Predicted effects of mutations in a helical minibinder against a phage protein

The target was a phage protein from the Terrabacteria group: MFEANGKKYELKFNLKRIEMIENAMGMPSMPELFKNRGMLSISSLKAYIAYALKEEDGDTFVKPKEGMEMADKLIEESGYLAVNEAVVTAIQRDCPFLFPAD

The starting minibinder was a chain of 94 residues: SQERMRRIIEKYSKRFKKAVKKAGLNPYEAPSMFLFILLARREGYSPKEVRKELKEFLEEIAKEDPEFAKGSKKKMKIILDEAEKIFKELKEEN

A model of the two together, with the target as the first chain:
Amino acid sequence: MFEANGKKYELKFNLKRIEMIENAMGMPSMPELFKNRGMLSISSLKAYIAYALKEEDGDTFVKPKEGMEMADKLIEESGYLAVNEAVVTAIQRDCPFLFPAD
Amino acid sequence: SQERMRRIIEKYSKRFKKAVKKAGLNPYEAPSMFLFILLARREGYSPKEVRKELKEFLEEIAKEDPEFAKGSKKKMKIILDEAEKIFKELKEEN
């Protein structure tokens, strides 16, 4: 959870948001995360943030353009490692269907 | 079920983070390594392959973190032993 412009936001993923992120990046999400041992490039990290930002008290996702601007600010203010950790933690929490064996 | 997998992920994520902290590594490093463990399981990696890949990652961290670099062999062993143990246990969670 974090604040911007007097509103509280959280990162929220689901299958649809992951698909939107992949479409925006033009590449699959899970192979990149696996290849890089859970460490996203800055451009990928921004896309994950932008499409996962949701107002805490509702179902309203931030529009992609606004989300990208917020992602820039988050990374600059909190640092890469903290923001990457938050994204990866949210994916693990929200998308357990990505991780079954076999 | 998705709920069963969510509980498994939460359980092992917490356990792995404790090992990372015990080894003196920044706990913010734990989620990305744990995500790798989850994805390596899905990709059919062996425990030895998981250990090797994480060791390489930790060696890169040690180059940039002087506190972790001090006695890094012992610290990495703590993390790698736990990662390998968790990975083997996750493979048992069919």

The binding site lay mostly on target helices. One patch was formed by the target's Met30, Leu33 and Phe34, followed by a loop from Arg37 to Met39. A second ran along the helix from Leu81 to Arg93, and a third covered Pro96 to Ala101. The surface was largely apolar, with charged or polar points at Arg37, Glu85 and Gln92. The binder's second helix supplied most of the contacts, and Leu35 and Leu39 sat among the target's hydrophobic side chains. Its first helix reached Gln92, Pro96 and Phe97, and its third helix approached Arg37. The structures and binding effects described here were all computed; none was measured, so they are plausible predictions and no more.

Trial 1 combined two mutations, R6Y on the first helix and L38F on the second. The double mutant was a far poorer predicted binder than the starting design, which remained the parent sequence. Arg6 had rested against the target's Pro96, and Leu38 had touched Gln92 and Phe99. Neither new side chain could be placed reliably in the model, so the contacts do not explain the drop. Both replacements were bulky and aromatic, and crowding is one possible reason, but the trial could not say which mutation was responsible.

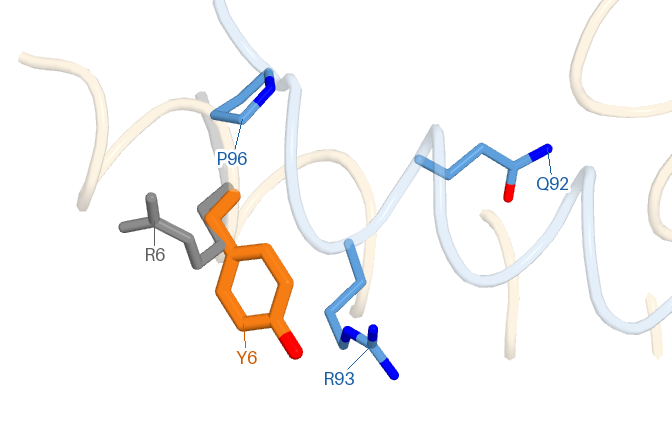
R6Y, with the variant laid onto the earlier design's pose, near the target's Gln92, Arg93 and Pro96; the old side chain is gray, the new one orange and the target's residues blue. In every panel, a dashed line is a polar contact in that particular model; the discussion ignores those that don't recur across predictions.

Trial 2 tested L35S, in the middle of the second helix. Predicted affinity fell sharply, and the mutation was not kept. Leu35 had been buried against the target's Leu33, Val88 and Phe99. The model gave no dependable position for Ser35. The likely reason is that a small, polar side chain cannot fill a greasy pocket that leucine had occupied.

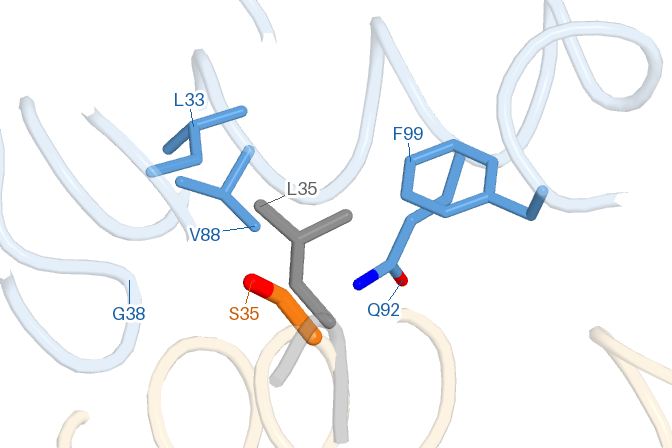
L35S beside the target's Leu33, Gly38, Val88, Gln92 and Phe99.

Trial 3 returned to the same position with L35F. This mutation was predicted to impair binding, though less severely than serine had, and the parent sequence stood. Phe35 touched more of the target than leucine did, adding Met30, Ile91 and Gln92 to Leu33, Val88 and Phe99. However, the hydrogen bond from the backbone of the binder's Pro31 to Gln92 disappeared. The ring may have been too large to fit without disturbing the helix nearby.

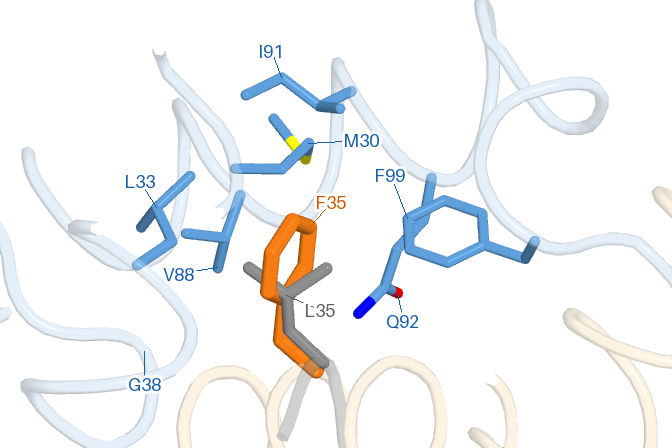
L35F beside the target's Met30, Leu33, Gly38, Val88, Ile91, Gln92 and Phe99.

Trial 4 tested Y28V, near the start of the second helix. The variant ranked higher than the starting design and became the new parent sequence. Tyr28 had touched the target's Leu81, Ala82 and Glu85; Val28 kept Leu81 and Glu85 but gave up Ala82. The binder's Ser32 now formed hydrogen bonds to Glu85 through both its backbone and its side chain, while losing contact with Met39. The smaller valine may have let the helix settle closer to Glu85.

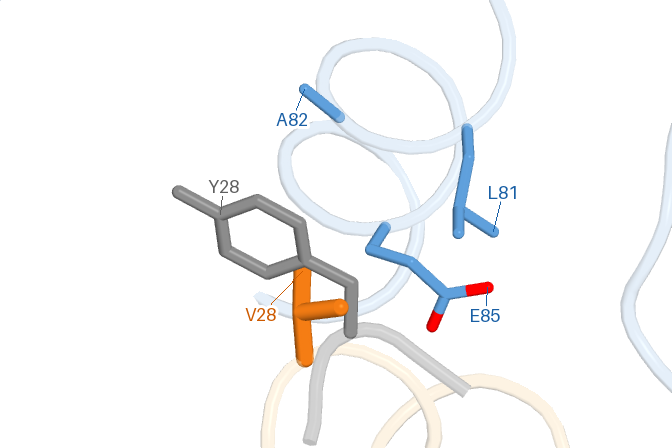
Y28V beside the target's Leu81, Ala82 and Glu85.

Trial 5 paired L35M with F36Y, neighbors on the second helix. Together they were predicted to improve binding, and both were carried forward. Leu35 had lain against the target's Leu33, Val88, Gln92 and Phe99. Met35 kept the last three and reached Gly38 and Ile91, although its contact with Leu33 was no longer registered. Tyr36 touched Phe34 and Arg37, exactly as Phe36 had. Elsewhere, the binder's Phe34 and Leu38 gained contact with Gln92 and its Arg42 with Met30, while its Phe57 lost Met39. Methionine's longer, flexible chain may suit this pocket, but the gain belonged to the pair and could not be divided.

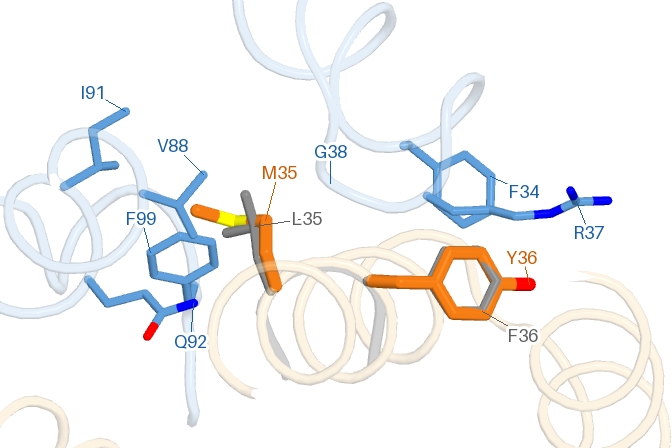
L35M and F36Y beside the target's Phe34, Arg37, Gly38, Val88, Ile91, Gln92 and Phe99.

Trial 6 combined P31A with Y36F, which restored the original residue at position 36. The double mutant ranked lower than the parent sequence and was set aside. The direct contacts hardly changed: Ala31 still touched the target's Glu85 and kept its backbone hydrogen bond to Gln92, and Phe36 still met Phe34 and Arg37. The binder's Ser32 exchanged its hydrogen bonds to Glu85 for one from its side chain to the backbone of Gly38, and Lys17 formed a salt bridge with Glu85. These shifts do not clearly account for the loss, and the two mutations were not separated.

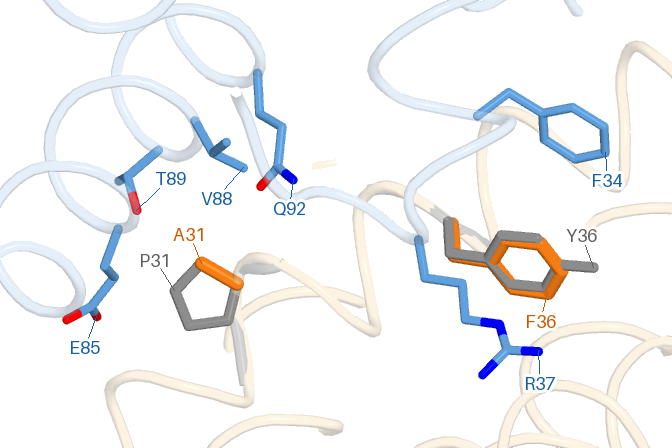
P31A and Y36F beside the target's Phe34, Arg37, Glu85, Val88, Thr89 and Gln92.

Trial 7 joined E29T to R41Q, at opposite ends of the second helix's contact surface. The pair was a poorer predicted binder, so the parent sequence was unchanged. Glu29 had been only marginally in contact with the target's Leu81 and Glu85, and Thr29 was no closer. The clearer change was at position 41. Arg41 had formed a side-chain hydrogen bond to the backbone of Pro100 and lain against Ala101, whereas Gln41 merely touched Pro100. The shorter, uncharged side chain may have cost the design those contacts, although a contribution from E29T could not be excluded.

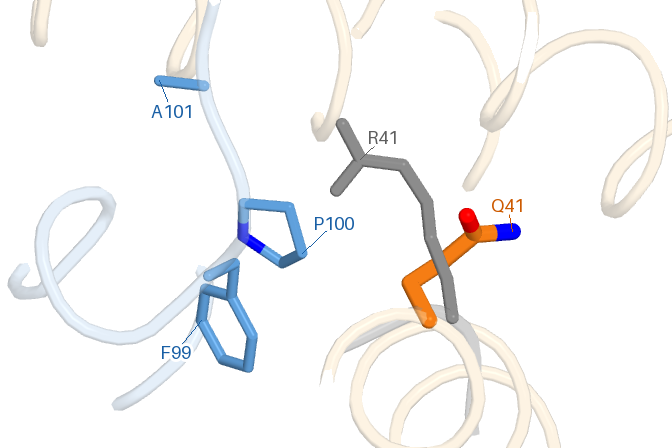
R41Q beside the target's Phe99, Pro100 and Ala101.

Trial 8 tested E29Y on its own. Predicted affinity rose by a large margin, and the variant became the parent sequence. In place of glutamate's marginal contact, Tyr29 lay firmly against the target's Leu81. Lys17 formed a salt bridge with Glu85, Pro31 reached Val88, and the side chain of Ser32 bonded to the backbone of Gly38. In exchange, Ser32 lost its hydrogen bonds to Glu85, and the binder's Phe34 lost Gln92. A broad aromatic ring probably suited this apolar spot better than a charged side chain.

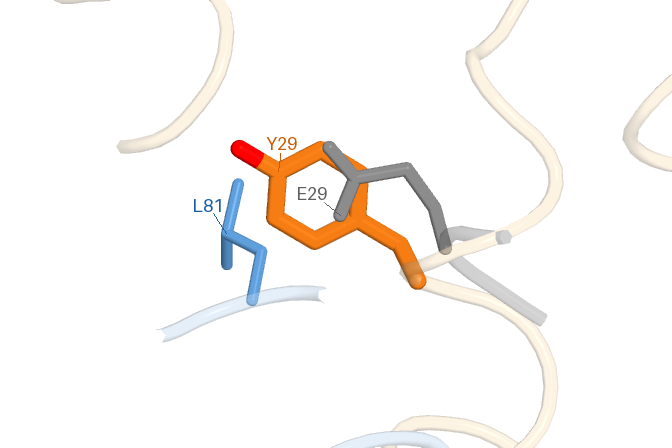
E29Y beside the target's Leu81.

Trial 9 tested R6Q on the first helix. Predicted affinity was essentially unchanged, and the mutation was not adopted. Arg6 had rested against the target's Pro96. Gln6 kept that contact and added a side-chain hydrogen bond to the backbone of Arg93. The new bond brought no predicted advantage, which suggests that a positive charge was not essential here.

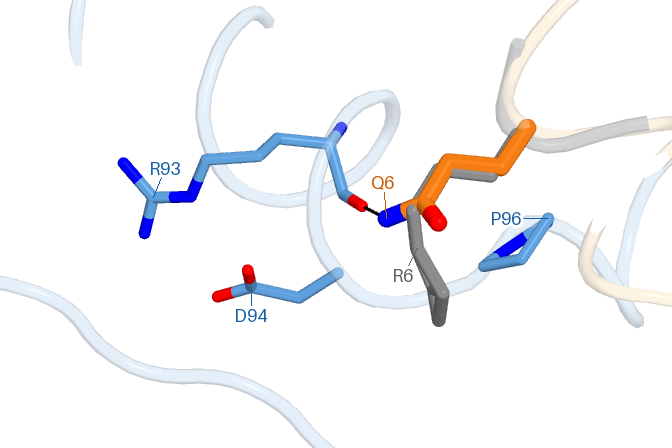
R6Q beside the target's Arg93, Asp94 and Pro96.

Trial 10 placed R6K together with E60Y, on the third helix. The double mutant ranked level with the parent sequence, which was retained. Lys6 stayed against the target's Pro96, as arginine had. Glu60 had made only a fringe contact with Arg37, and Tyr60 made no lasting one. The binder's Met5 gained contact with Pro100. Lysine preserved both the charge and the main contact at position 6, which may be why little changed, though small opposing effects could not be ruled out.

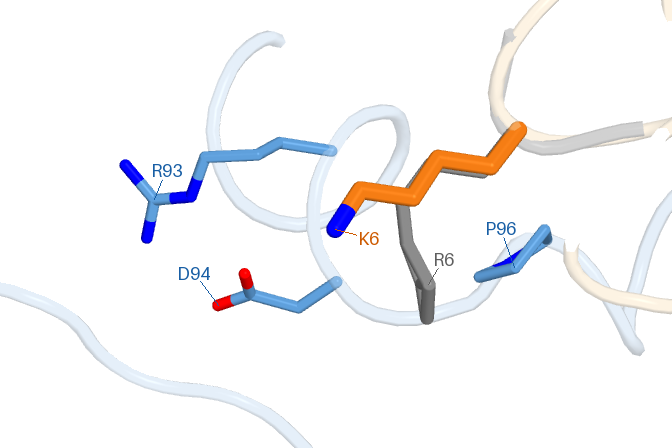
R6K beside the target's Arg93, Asp94 and Pro96.

Trial 11 tested L39I, in the hydrophobic center of the second helix. The variant and its parent sequence were predicted to bind about equally well, and leucine was kept. Both side chains touched the target's Met30, Leu33, Phe34 and Phe99. Nearby, the binder's Ser32 gained contact with Met39 and its Glu43 lost Phe34. Leucine and isoleucine are equal in size and similarly apolar, which fits the neutral result.

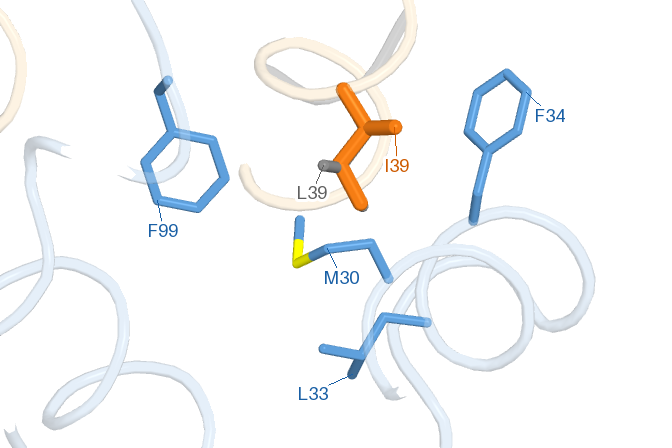
L39I beside the target's Met30, Leu33, Phe34 and Phe99.

Trial 12 tested R42W, toward the end of the second helix. This mutation was predicted to impair binding severely, and it was rejected. Arg42 had made a side-chain hydrogen bond to the backbone of the target's Leu98; Trp42 instead lay against Pro100. The neighboring Arg41 also moved, losing its hydrogen bond to the backbone of Phe99 and its contact with Ala101 while forming a salt bridge with Asp102. Met5 gained Ala101, and Ser32 gained Met39. The large, uncharged ring probably could not make up for the lost arginine contacts.

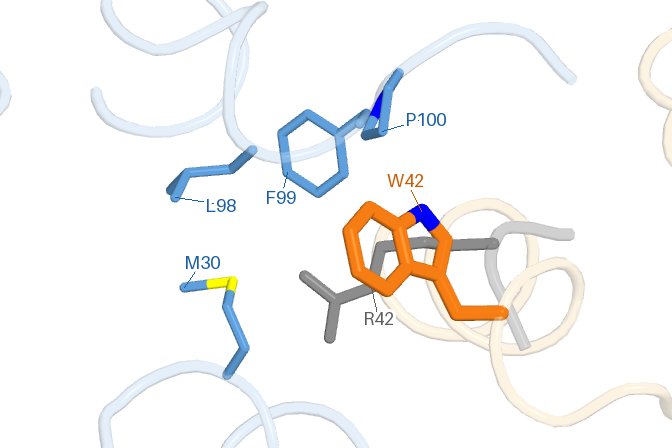
R42W beside the target's Met30, Leu98, Phe99 and Pro100.

Trial 13 tested Q2H, near the start of the first helix. It made no meaningful difference to predicted affinity, and the parent sequence was left as it was. Gln2 and His2 both touched the target's Phe97. The only other change was that the side chain of Arg41 bonded to the backbone of Pro100 instead of Phe99. With the main contact preserved, the exchange appeared to be tolerated.

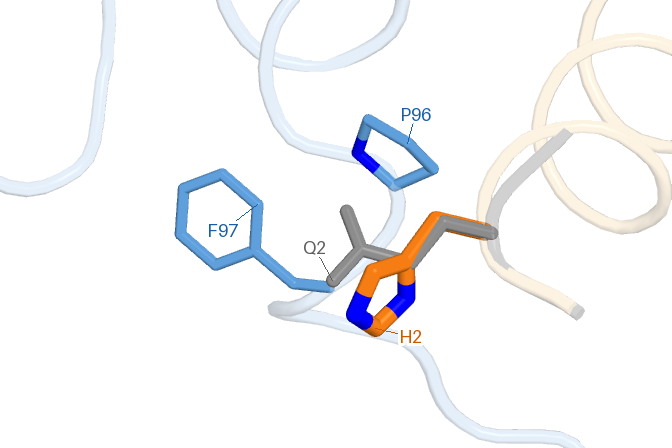
Q2H beside the target's Pro96 and Phe97.

Trial 14 tested I9V, also on the first helix. The variant ranked about level with its parent sequence and was not carried forward. Ile9 had touched the target's Gln92, Pro96 and Phe99, whereas the slightly smaller Val9 kept only Gln92. Met5 gained contact with Pro100, which may have offset part of the loss.

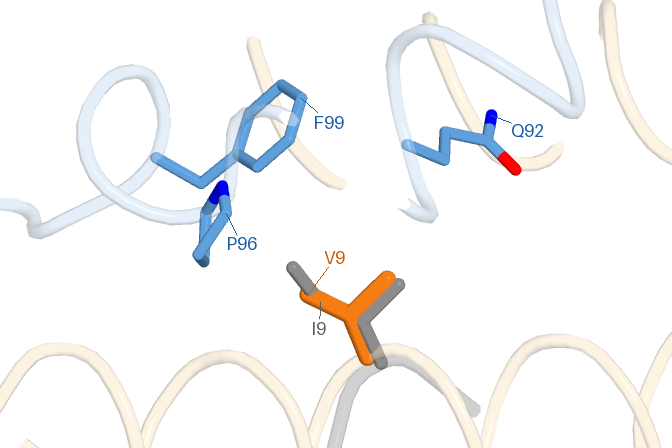
I9V beside the target's Gln92, Pro96 and Phe99.

Trial 15 combined V28N with M35A on the second helix. The double mutant was a far poorer predicted binder, and the parent sequence was retained. Asn28 still touched the target's Leu81 and Glu85. Met35, by contrast, had filled a pocket formed by Leu33, Gly38, Val88, Ile91, Gln92 and Phe99, and Ala35 only grazed Leu33, Val88 and Gln92. Ile9 also lost Gln92, Lys17 its salt bridge with Glu85, and Arg41 its bond to the backbone of Phe99. The emptied pocket is the likelier cause, in keeping with the earlier L35S result, but V28N may have contributed.

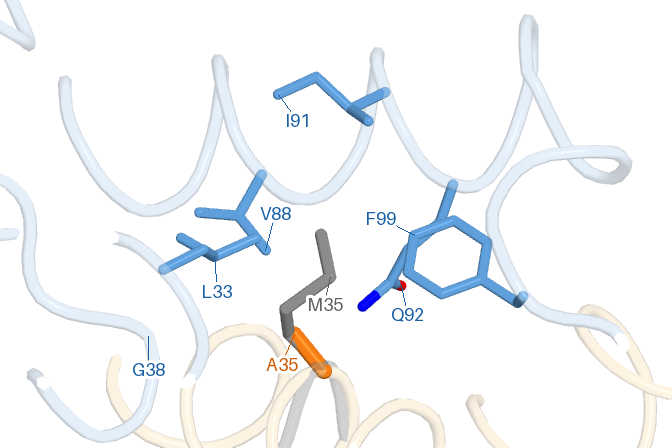
M35A beside the target's Leu33, Gly38, Val88, Ile91, Gln92 and Phe99.

Trial 16 tested Y29M. Predicted affinity fell steeply, and tyrosine was kept. Met29 still touched the target's Leu81, so that contact alone could not explain the result. Around it, Lys17 lost its salt bridge with Glu85, and the side chain of Ser32 lost its hydrogen bonds to Asn84 and to the backbone of Gly38, returning to Glu85. The aromatic ring itself may matter at this position, since a flexible apolar chain was no substitute.

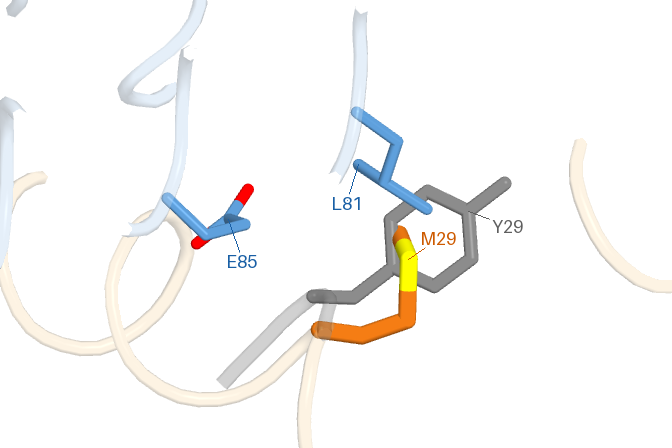
Y29M beside the target's Leu81 and Glu85.

Trial 17 paired M33L with R41K on the second helix. The pair ranked lower than the parent sequence and was not adopted. Met33 had only skirted the target's Arg37, and Leu33 in the binder made no lasting contact. Lys41 formed a side-chain hydrogen bond to the backbone of Pro100 and a salt bridge with Asp102, but gave up arginine's contact with Ala101 and its bond to the backbone of Phe99. The binder's Ala40 also lost Phe34. Positive charge alone may not replace arginine here, though the two mutations were not separated.

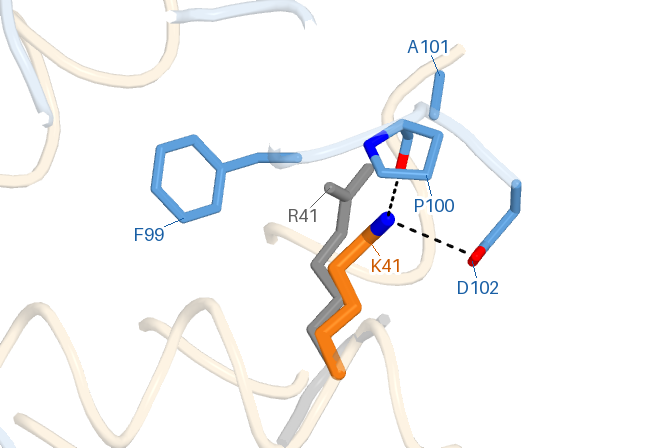
R41K beside the target's Phe99, Pro100, Ala101 and Asp102.

The best design overall was therefore the one reached in trial 8, carrying Y28V, E29Y, L35M and F36Y. It was a far better predicted binder than the starting design: SQERMRRIIEKYSKRFKKAVKKAGLNPVYAPSMFMYILLARREGYSPKEVRKELKEFLEEIAKEDPEFAKGSKKKMKIILDEAEKIFKELKEEN

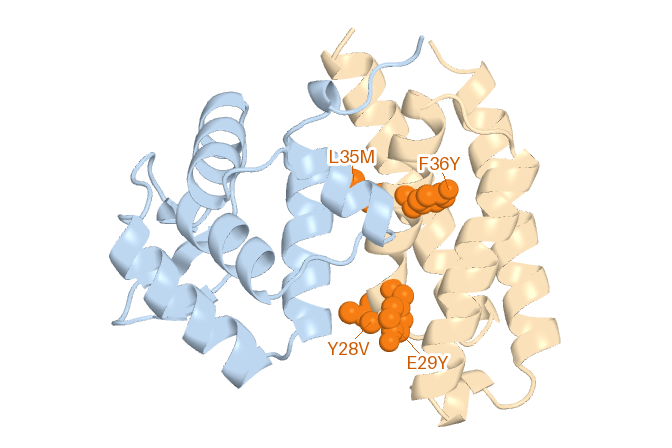
The whole final complex, with the target pale blue, the binder pale orange and the side chains that differ from the start shown as orange spheres.

The predictions favored a binder whose second helix carries the interface. Position 35 needs a side chain that is apolar, fairly long and flexible. Methionine was in the best design, although it arrived together with F36Y. Serine was much worse, alanine was much worse alongside V28N, and phenylalanine was too much of a good thing. Position 29, facing the target's Leu81, favored tyrosine: both glutamate and methionine ranked far below it. At position 28, compact valine was preferred to tyrosine.

Near the target's Leu98 to Ala101, the predictions favored arginine at positions 41 and 42. The case is firmer for Arg42, where tryptophan alone was very costly, than for Arg41, whose replacements were each tested with a second mutation. Pro31 and Tyr36 are best kept for now, since changing them together lowered the ranking without showing which mattered.

Other positions were more forgiving. Gln2, Ile9 and Leu39 accepted similar side chains, and position 6 accepted glutamine or, alongside E60Y, lysine. Tyrosine at position 6 remains doubtful, because it was tested only with L38F. The main things to avoid are small or polar side chains in the pocket around position 35, loss of the aromatic ring at position 29, and a bulky ring in place of Arg42.